Target, baculoviral IAP repeat-containing protein 5 from Centruroides: MAAAEELDLEDALIKNLDFEYCLEEERLKSFKNWSFKSNCACTAEKMAEAGFYHCPTDDEPDLVRCYVCFKELDGWEANDDPWKEHESHSSNCLFVKICQKEAELTIENFLKLECERHINKLKKLAELRTKEFREQGEKAKEKIKEILLEQCLA

Starting design, a 65-residue minibinder: MKFLELLNEVKKIIDNFSDDEVFEEFKKLAKRVAKESGAEGDEEKEMVILLLQFRMFPMFKSLRR

Predicted starting complex, target first:
């Protein structure tokens, strides 16, 4: 699931498929089968307020991701404070730095967050393409070794 | 104007204007927002473009499709 999402990043960037996650209510809707209910610090509501949406995988059913910086966090415990975890694990995230509640969010800061979100999506695409290029290079090196071995034995 | 107020105004335009009219109404709203924020000249143009790109057109595509 997470790897497939990364491979589809170009489509997501072009189609802006995560566009609605700038809305707290849409981030809240993403939390399905979330186990931390009202007696916990890390409720789905608090997760959404802290900028996270739910992006579970089979191996990581509590995986969340910030819609701005794309930091992924899992291994949640009932007393974890989503805002504090976001700040400590991604202190440079613009969503954390601006620290405005949605009802108070200015249009100027919304635009800054959207610019940052798009920059971060481009960075993820570039990282994916670089990884693919390096993997192709390693496969080519192995093929060359095979060809050279065959020539040596011939 | 705040972000949630902008959302409401964009939705009103989508609900009340035909596809042919929406672009001009979006531009009018974006210029008003930029002026209210004190933007002038190139800053105003940049803000208008960003509002169209980042919120108005994506929201139009989502609600009309």
């Amino acid at each position: 699931m997470a790897a497939a999402e990364e491979l589809d990043l170009e489509d997501a960037l072009i189609k802006n498929l995560d566009f609605e996650y700038c809305l707290e209510e849409e981030r809240l809707k993403s939390f399905k089968n979330w186990s931390f209910k009202s007696n916990c610090a890390c409720t789905a509501e608090k997760m959404a307020e802290a900028g996270f949406y739910h992006c579970p995988t089979d191996d990581e059913p509590d995986l969340v991701r910030c819609y701005v910086c794309f930091k992924e966090l899992d291994g949640w415990e009932a007393n974890d404070d989503p805002w504090k975890e976001h700040e400590s694990h991604s202190s440079n995230c613009l969503f954390v730095k601006i620290c405005q509640k949605e009802a108070e969010l200015t249009i100027e800061n919304f635009l800054k967050l959207e610019c940052e979100r798009h920059i971060n999506k481009l960075k993820k695409l570039a990282e994916l393409r670089t990884k693919e290029f390096r993997e192709q290079g390693e496969k080519a090196k192995e093929k060359i070794k095979e060809i050279l071995l065959e020539q040596c034995l011939a | 104007m705040k972000f949630l107020e902008l959302l409401n105004e964009v939705k009103k335009i989508i609900d009340n204007f035909s596809d042919d009219e929406v672009f001009e109404e979006f531009k009018k709203l974006a210029k008003r927002v930029a002026k209210e924020s004190g933007a002038e000249g190139d800053e105003e143009k940049e803000m208008v473009i960003l509002l169209l790109q980042f919120r108005m057109f994506p929201m139009f595509k989502s609600l009309r499709r």

The site is mostly helical. The target offers hydrophobic side chains at F19, L23, L105, I107, F110 and L111, alongside glutamates such as E20, E102 and E114. The binder meets them mainly through its N-terminal end and third helix. All structures and binding outcomes here are computed, not measured.

## Mutant 1

Binder R55, in helix 3, rests against target F19, L23 and F110. What does R55->K do?

Prediction: Binding is reduced. Lysine keeps only the F110 contact, although binder K2 gains a salt bridge to target E104. With the charge conserved, poorer coverage of the hydrophobic patch may be the cost in this setting. The starting design stays.

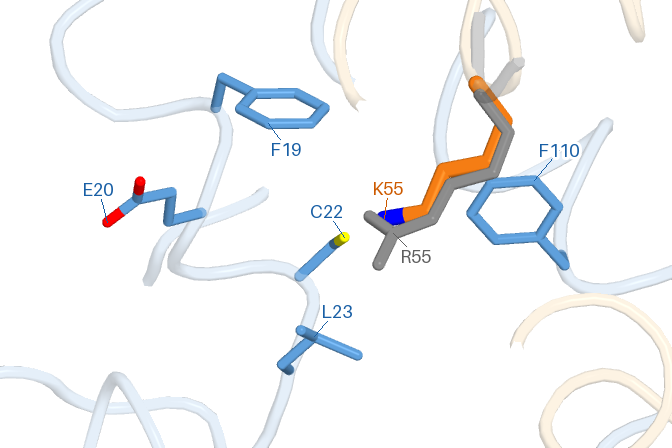
R55->K beside target F19, L23 and F110, with the old side chain gray, the new one orange and target residues blue. These views use one predicted model apiece and draw its polar contacts as dashes; the description keeps to bonds found in a majority of the models.

## Mutant 2

Binder K2 grazes target residues 104 to 107. Binder F3 lies against target L23, E102, L105 and F110, with a backbone hydrogen bond to L105. How does K2->F + F3->V + R55->L fare?

Prediction: Binding is greatly reduced, and the complex cannot be modelled reliably. Valine may be too small to replace the ring, but the three mutations cannot be separated.

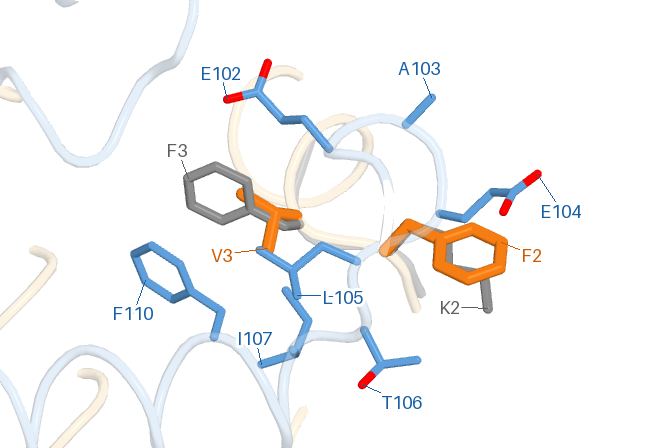
F3->V and K2->F near target E104, L105 and F110.

## Mutant 3

Binder L51, in helix 3, touches target L111, while F3 holds its hydrophobic contacts. What follows from F3->S + L51->N?

Prediction: The mutant shows sharply reduced binding and no dependable placement. Both mutations put polar groups against nonpolar surface, which probably costs packing.

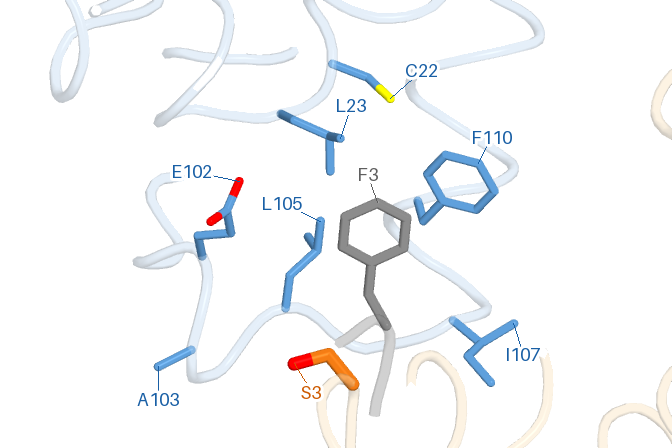
F3->S laid onto the earlier pose, near target L23, L105 and F110.

## Mutant 4

Binder M59, in helix 3, only brushes target F19. What is the effect of M59->Y?

Prediction: Binding is reduced. The binder repositions, with Y59 against target E20, L23 and E26 and binder F57 against target F19. Binder F54 leaves target E114, C115 and H118, a loss that may outweigh the gains. The starting design still leads.

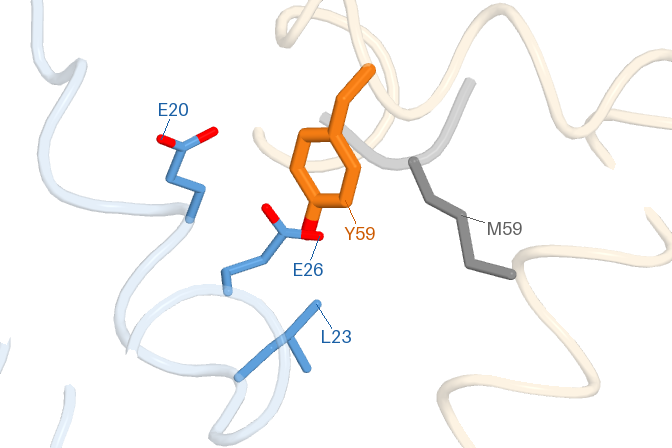
M59->Y near target E20, L23 and E26, with the old binder laid onto the new pose.

## Mutant 5

Binder S62, late in helix 3, hydrogen-bonds to target E20. How does S62->Y compare?

Prediction: Binding is improved. Tyrosine only skims target F19 and E20, but binder R55 gives up target L23 and forms a salt bridge with E20, and binder K2 settles against target E104. The benefit may therefore be indirect. This is now the best design so far, and the next mutants build on it.

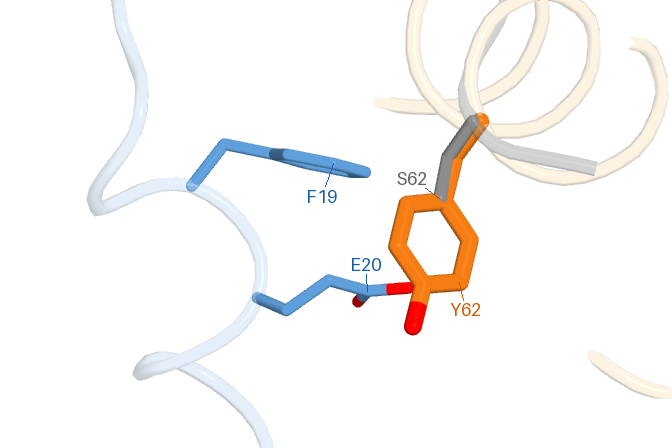
S62->Y beside target F19 and E20.

## Mutant 6

Binder L50, in helix 3, now has only slight contact with target L111. What happens with L50->Q?

Prediction: Binding is strongly reduced. Glutamine touches target L111 just as lightly. Binder R55 loses its salt bridge, while binder M1 and F3 gain contacts. These changes hardly explain so large a drop; a polar amide may disturb the binder's own packing.

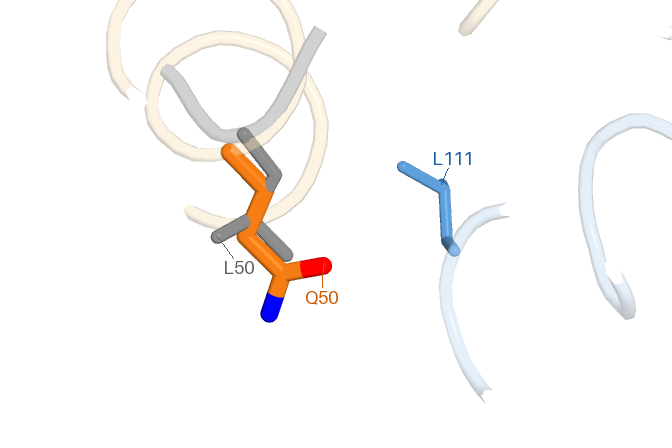
L50->Q beside target L111.

## Mutant 7

Binder L7, in helix 1, touches target L23, and S37, in helix 2, has no lasting contact. Binder R55 meets target F19, F110 and E20. What comes of L7->G + S37->H + R55->F?

Prediction: Greatly reduced binding comes with an uncertain pose. Glycine tends to destabilize helices and phenylalanine cannot form a salt bridge, so either could contribute.

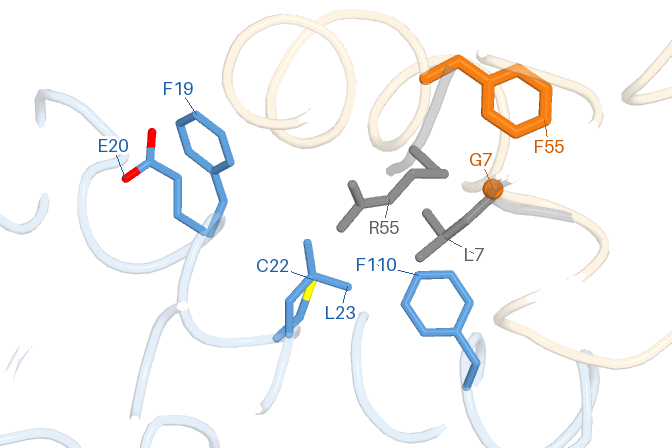
R55->F and L7->G near target F19, E20, L23 and F110.

## Mutant 8

Binder L4 touches target E102, binder F54 spans target E114, C115 and H118, and binder Y62 skims target F19 and E20. How does L4->M + F54->L + Y62->F perform?

Prediction: Binding is reduced. M4 keeps target E102 and F62 sits closer against target F19 and E20, while L54 retains only target E114. Lost coverage or the missing tyrosine hydroxyl might matter, but neither is tested alone.

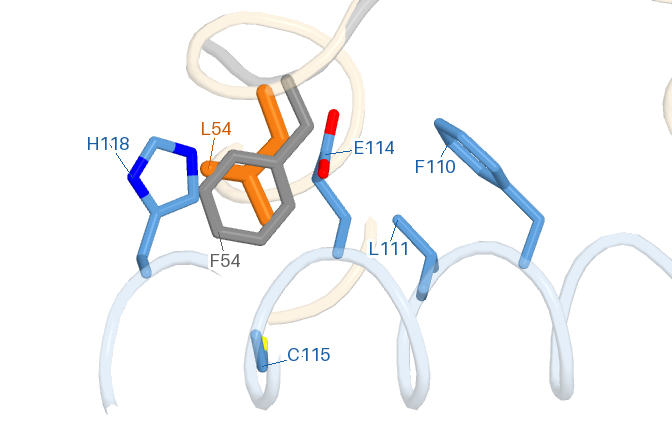
F54->L near target E114, C115 and H118.

## Mutant 9

Binder L7 contacts target L23, and binder F54 covers target E114, C115 and H118. What does L7->A + F54->E bring?

Prediction: Binding is much reduced. Neither new residue holds a contact, and the binder moves. Binder M47 leaves target L111, and R55 loses its salt bridge, despite gains at binder F3 and M59. Target E114 plausibly repels the new glutamate.

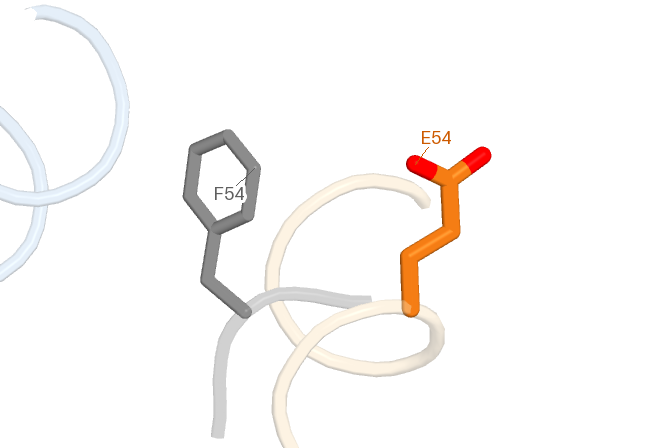
F54->E, with the old binder laid onto the new pose and no target residue close enough to draw.

## Mutant 10

Binder K2, in the N-terminal loop, now lies against target E104 and T106, and binder F54 against target E114, C115 and H118. What is the result of K2->H + F54->R?

Prediction: Binding is severely reduced, and no trustworthy arrangement emerges. Arginine could in principle pair with target E114, but position 54 may need a nonpolar side chain. The histidine could also be responsible.

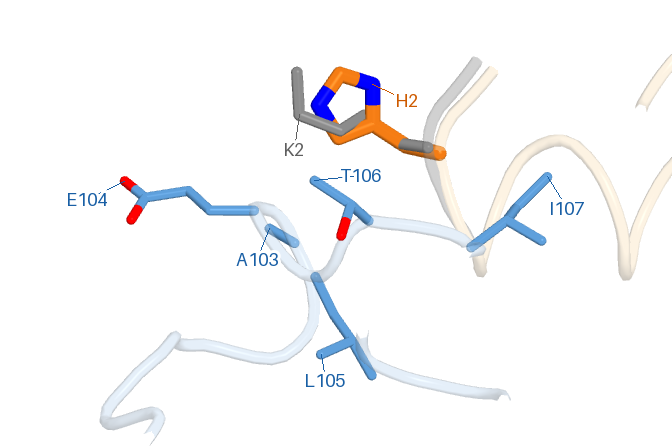
K2->H near target E104, T106 and I107.

## Mutant 11

Binder L50 and L51 both border target L111, one helical turn from binder F54. Where does L50->F + L51->I + F54->L lead?

Prediction: It leads to greatly reduced binding. In an altered pose, F50 reaches target F110 and L111, but I51, L54 and binder R55 lose their contacts. All three replacements are hydrophobic, which suggests that shape matters on this face too.

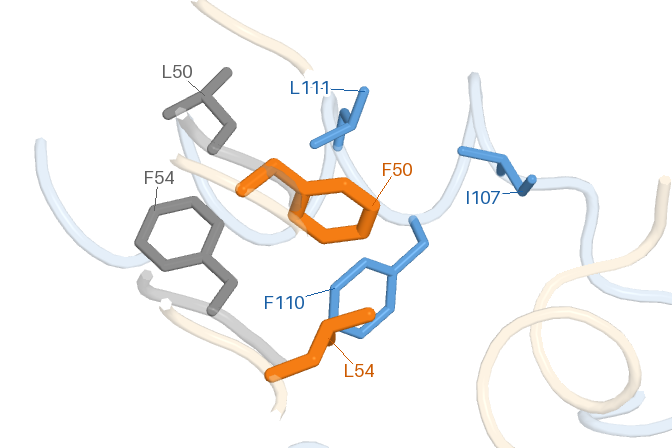
F54->L and L50->F near target I107, F110 and L111, with the old binder laid onto the new pose.

## Mutant 12

Binder F3 sits against target L23, L105 and F110, binder L4 against target E102, and binder F54 against target E114, C115 and H118. How does F3->K + L4->F + F54->S turn out?

Prediction: Binding is heavily reduced, with the binder's position unresolved. Swapping two interface rings for a charge and a small polar group probably removes too much hydrophobic contact.

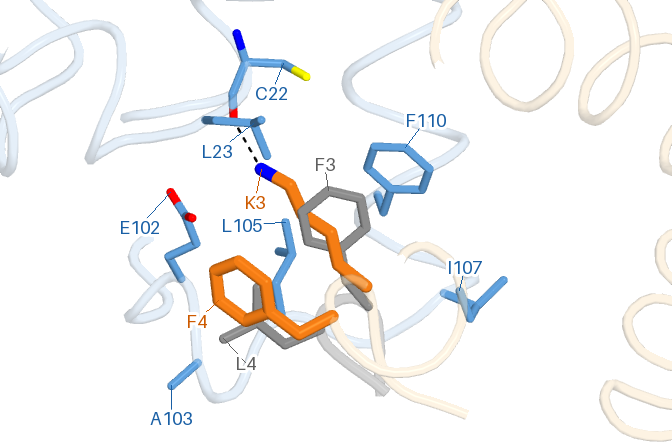
F3->K and L4->F near target L23, E102, L105 and F110.

## Mutant 13

Binder R55 and P58, in helix 3, both touch target F19, and R55 also reaches target F110 and E20. What does R55->L + P58->F change?

Prediction: Binding is reduced. Neither replacement stays in contact. The binder sits differently, bringing its L50 to target F19 and pulling its F54 off the target. Proline may help shape the helix for this site, though that is not isolated.

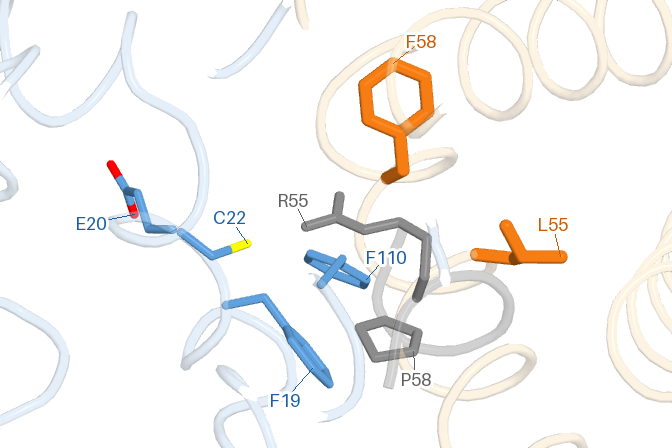
R55->L and P58->F near target F19, E20 and F110.

## Mutant 14

Binder F3 fits among target L23, L105 and F110, and binder L51 meets target L111. What should we expect from F3->I + L51->I?

Prediction: Binding is greatly reduced, and the modelled pose is unreliable. Isoleucine branches close to the backbone, so it may match neither the ring's breadth nor leucine's shape.

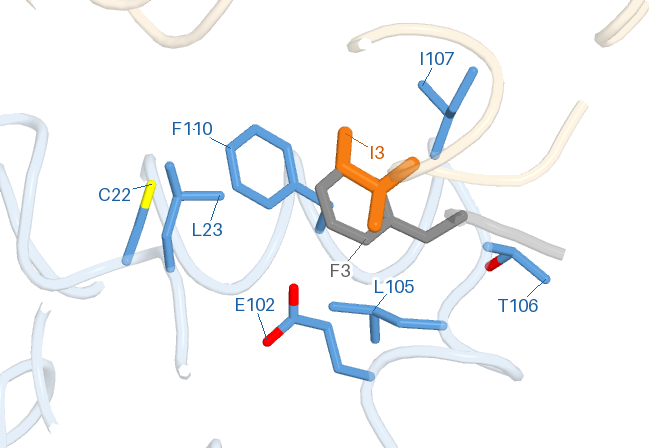
F3->I near target L23, L105 and F110.

## Mutant 15

Binder A39, in the loop before helix 3, makes no consistent contact, while binder F54 covers target E114, C115 and H118. How does A39->K + F54->L do?

Prediction: Binding is improved. K39 forms a salt bridge with target E108, L54 keeps target E114 and H118, and binder L50 closes onto target L111. The charge pair is a plausible contributor, but neither mutation is tested alone. Both join S62->Y in the best design so far.

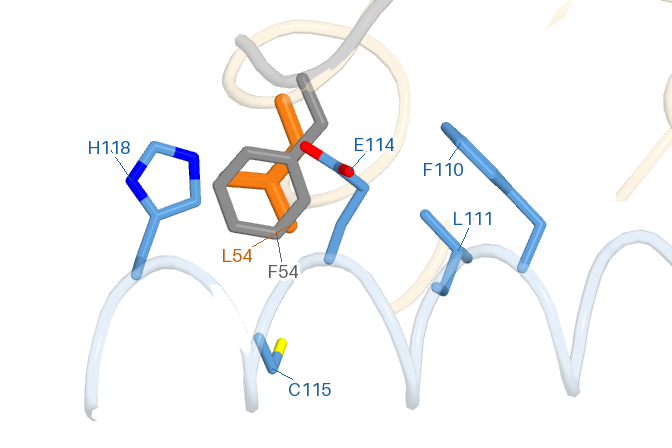
F54->L near target L111, E114 and H118.

## Mutant 16

Binder I49, in helix 3, has no regular target partner. Binder R55 meets target F19, F110 and E20, and binder M59 now rests on target F19. What is the outcome of I49->V + R55->S + M59->Y?

Prediction: The mutant has improved binding, and all three mutations are kept. V49 stays clear of the target, S55 touches target F110, and Y59 lies against target F19. Binder Y62 gains target L23 and a hydrogen bond to E26, while binder L7 loses target L23 and binder L54 loses target H118. M59->Y alone reduced predicted binding in the starting design, so context seems to matter; serine may leave room for the tyrosines.

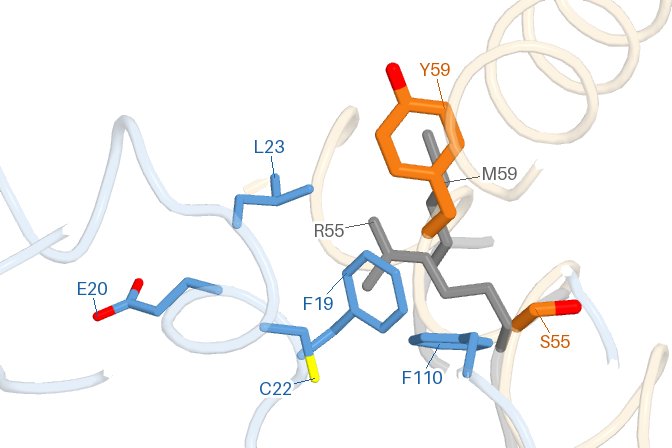
R55->S and M59->Y near target F19, E20, L23 and F110.

## What this target wants

Mutant 16 is the best design overall: MKFLELLNEVKKIIDNFSDDEVFEEFKKLAKRVAKESGKEGDEEKEMVVLLLQLSMFPYFKYLRR

It carries A39->K + I49->V + F54->L + R55->S + M59->Y + S62->Y. Its interface is modelled with confidence, and its predicted binding is greatly improved over the start.

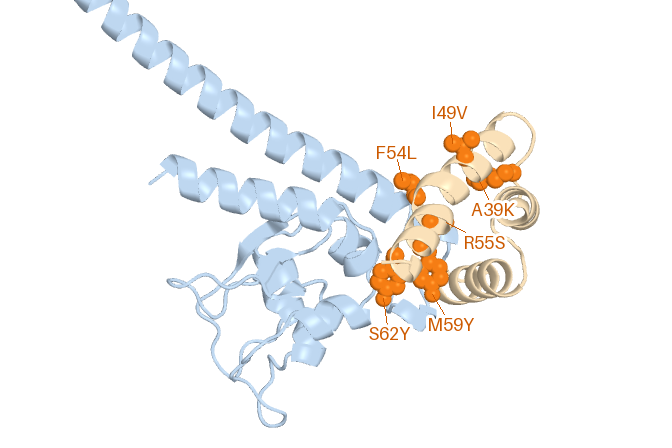
The final complex, with the target pale blue, the binder pale orange and side chains that differ from the start as orange spheres.

The predictions favor a closely fitted hydrophobic center. Binder F3 contacts target F19, L23, L105 and F110 and hydrogen-bonds to the L105 backbone. Every mutant replacing it does far worse, though always with other mutations present. Binder M1, L6 and V33 cover target I107, while binder M47, L50, L51 and L54 gather around target L111. Binder position 54 can be leucine or phenylalanine.

Around target F19, the predictions favor binder P58, Y59 and Y62, with serine at 55 in that combination. At the acidic edges they favor complementary polar groups: binder K39 pairs with target E108, binder R65 pairs with target E20 and E26, and binder Y62 hydrogen-bonds to target E26.

They disfavor polar or charged replacements at binder positions 3, 50, 51 and 54, and isoleucine at 3 or 51, although among these only L50->Q is tested alone. They also caution against gaining contacts at one end of helix 3 while pulling its middle away from the target.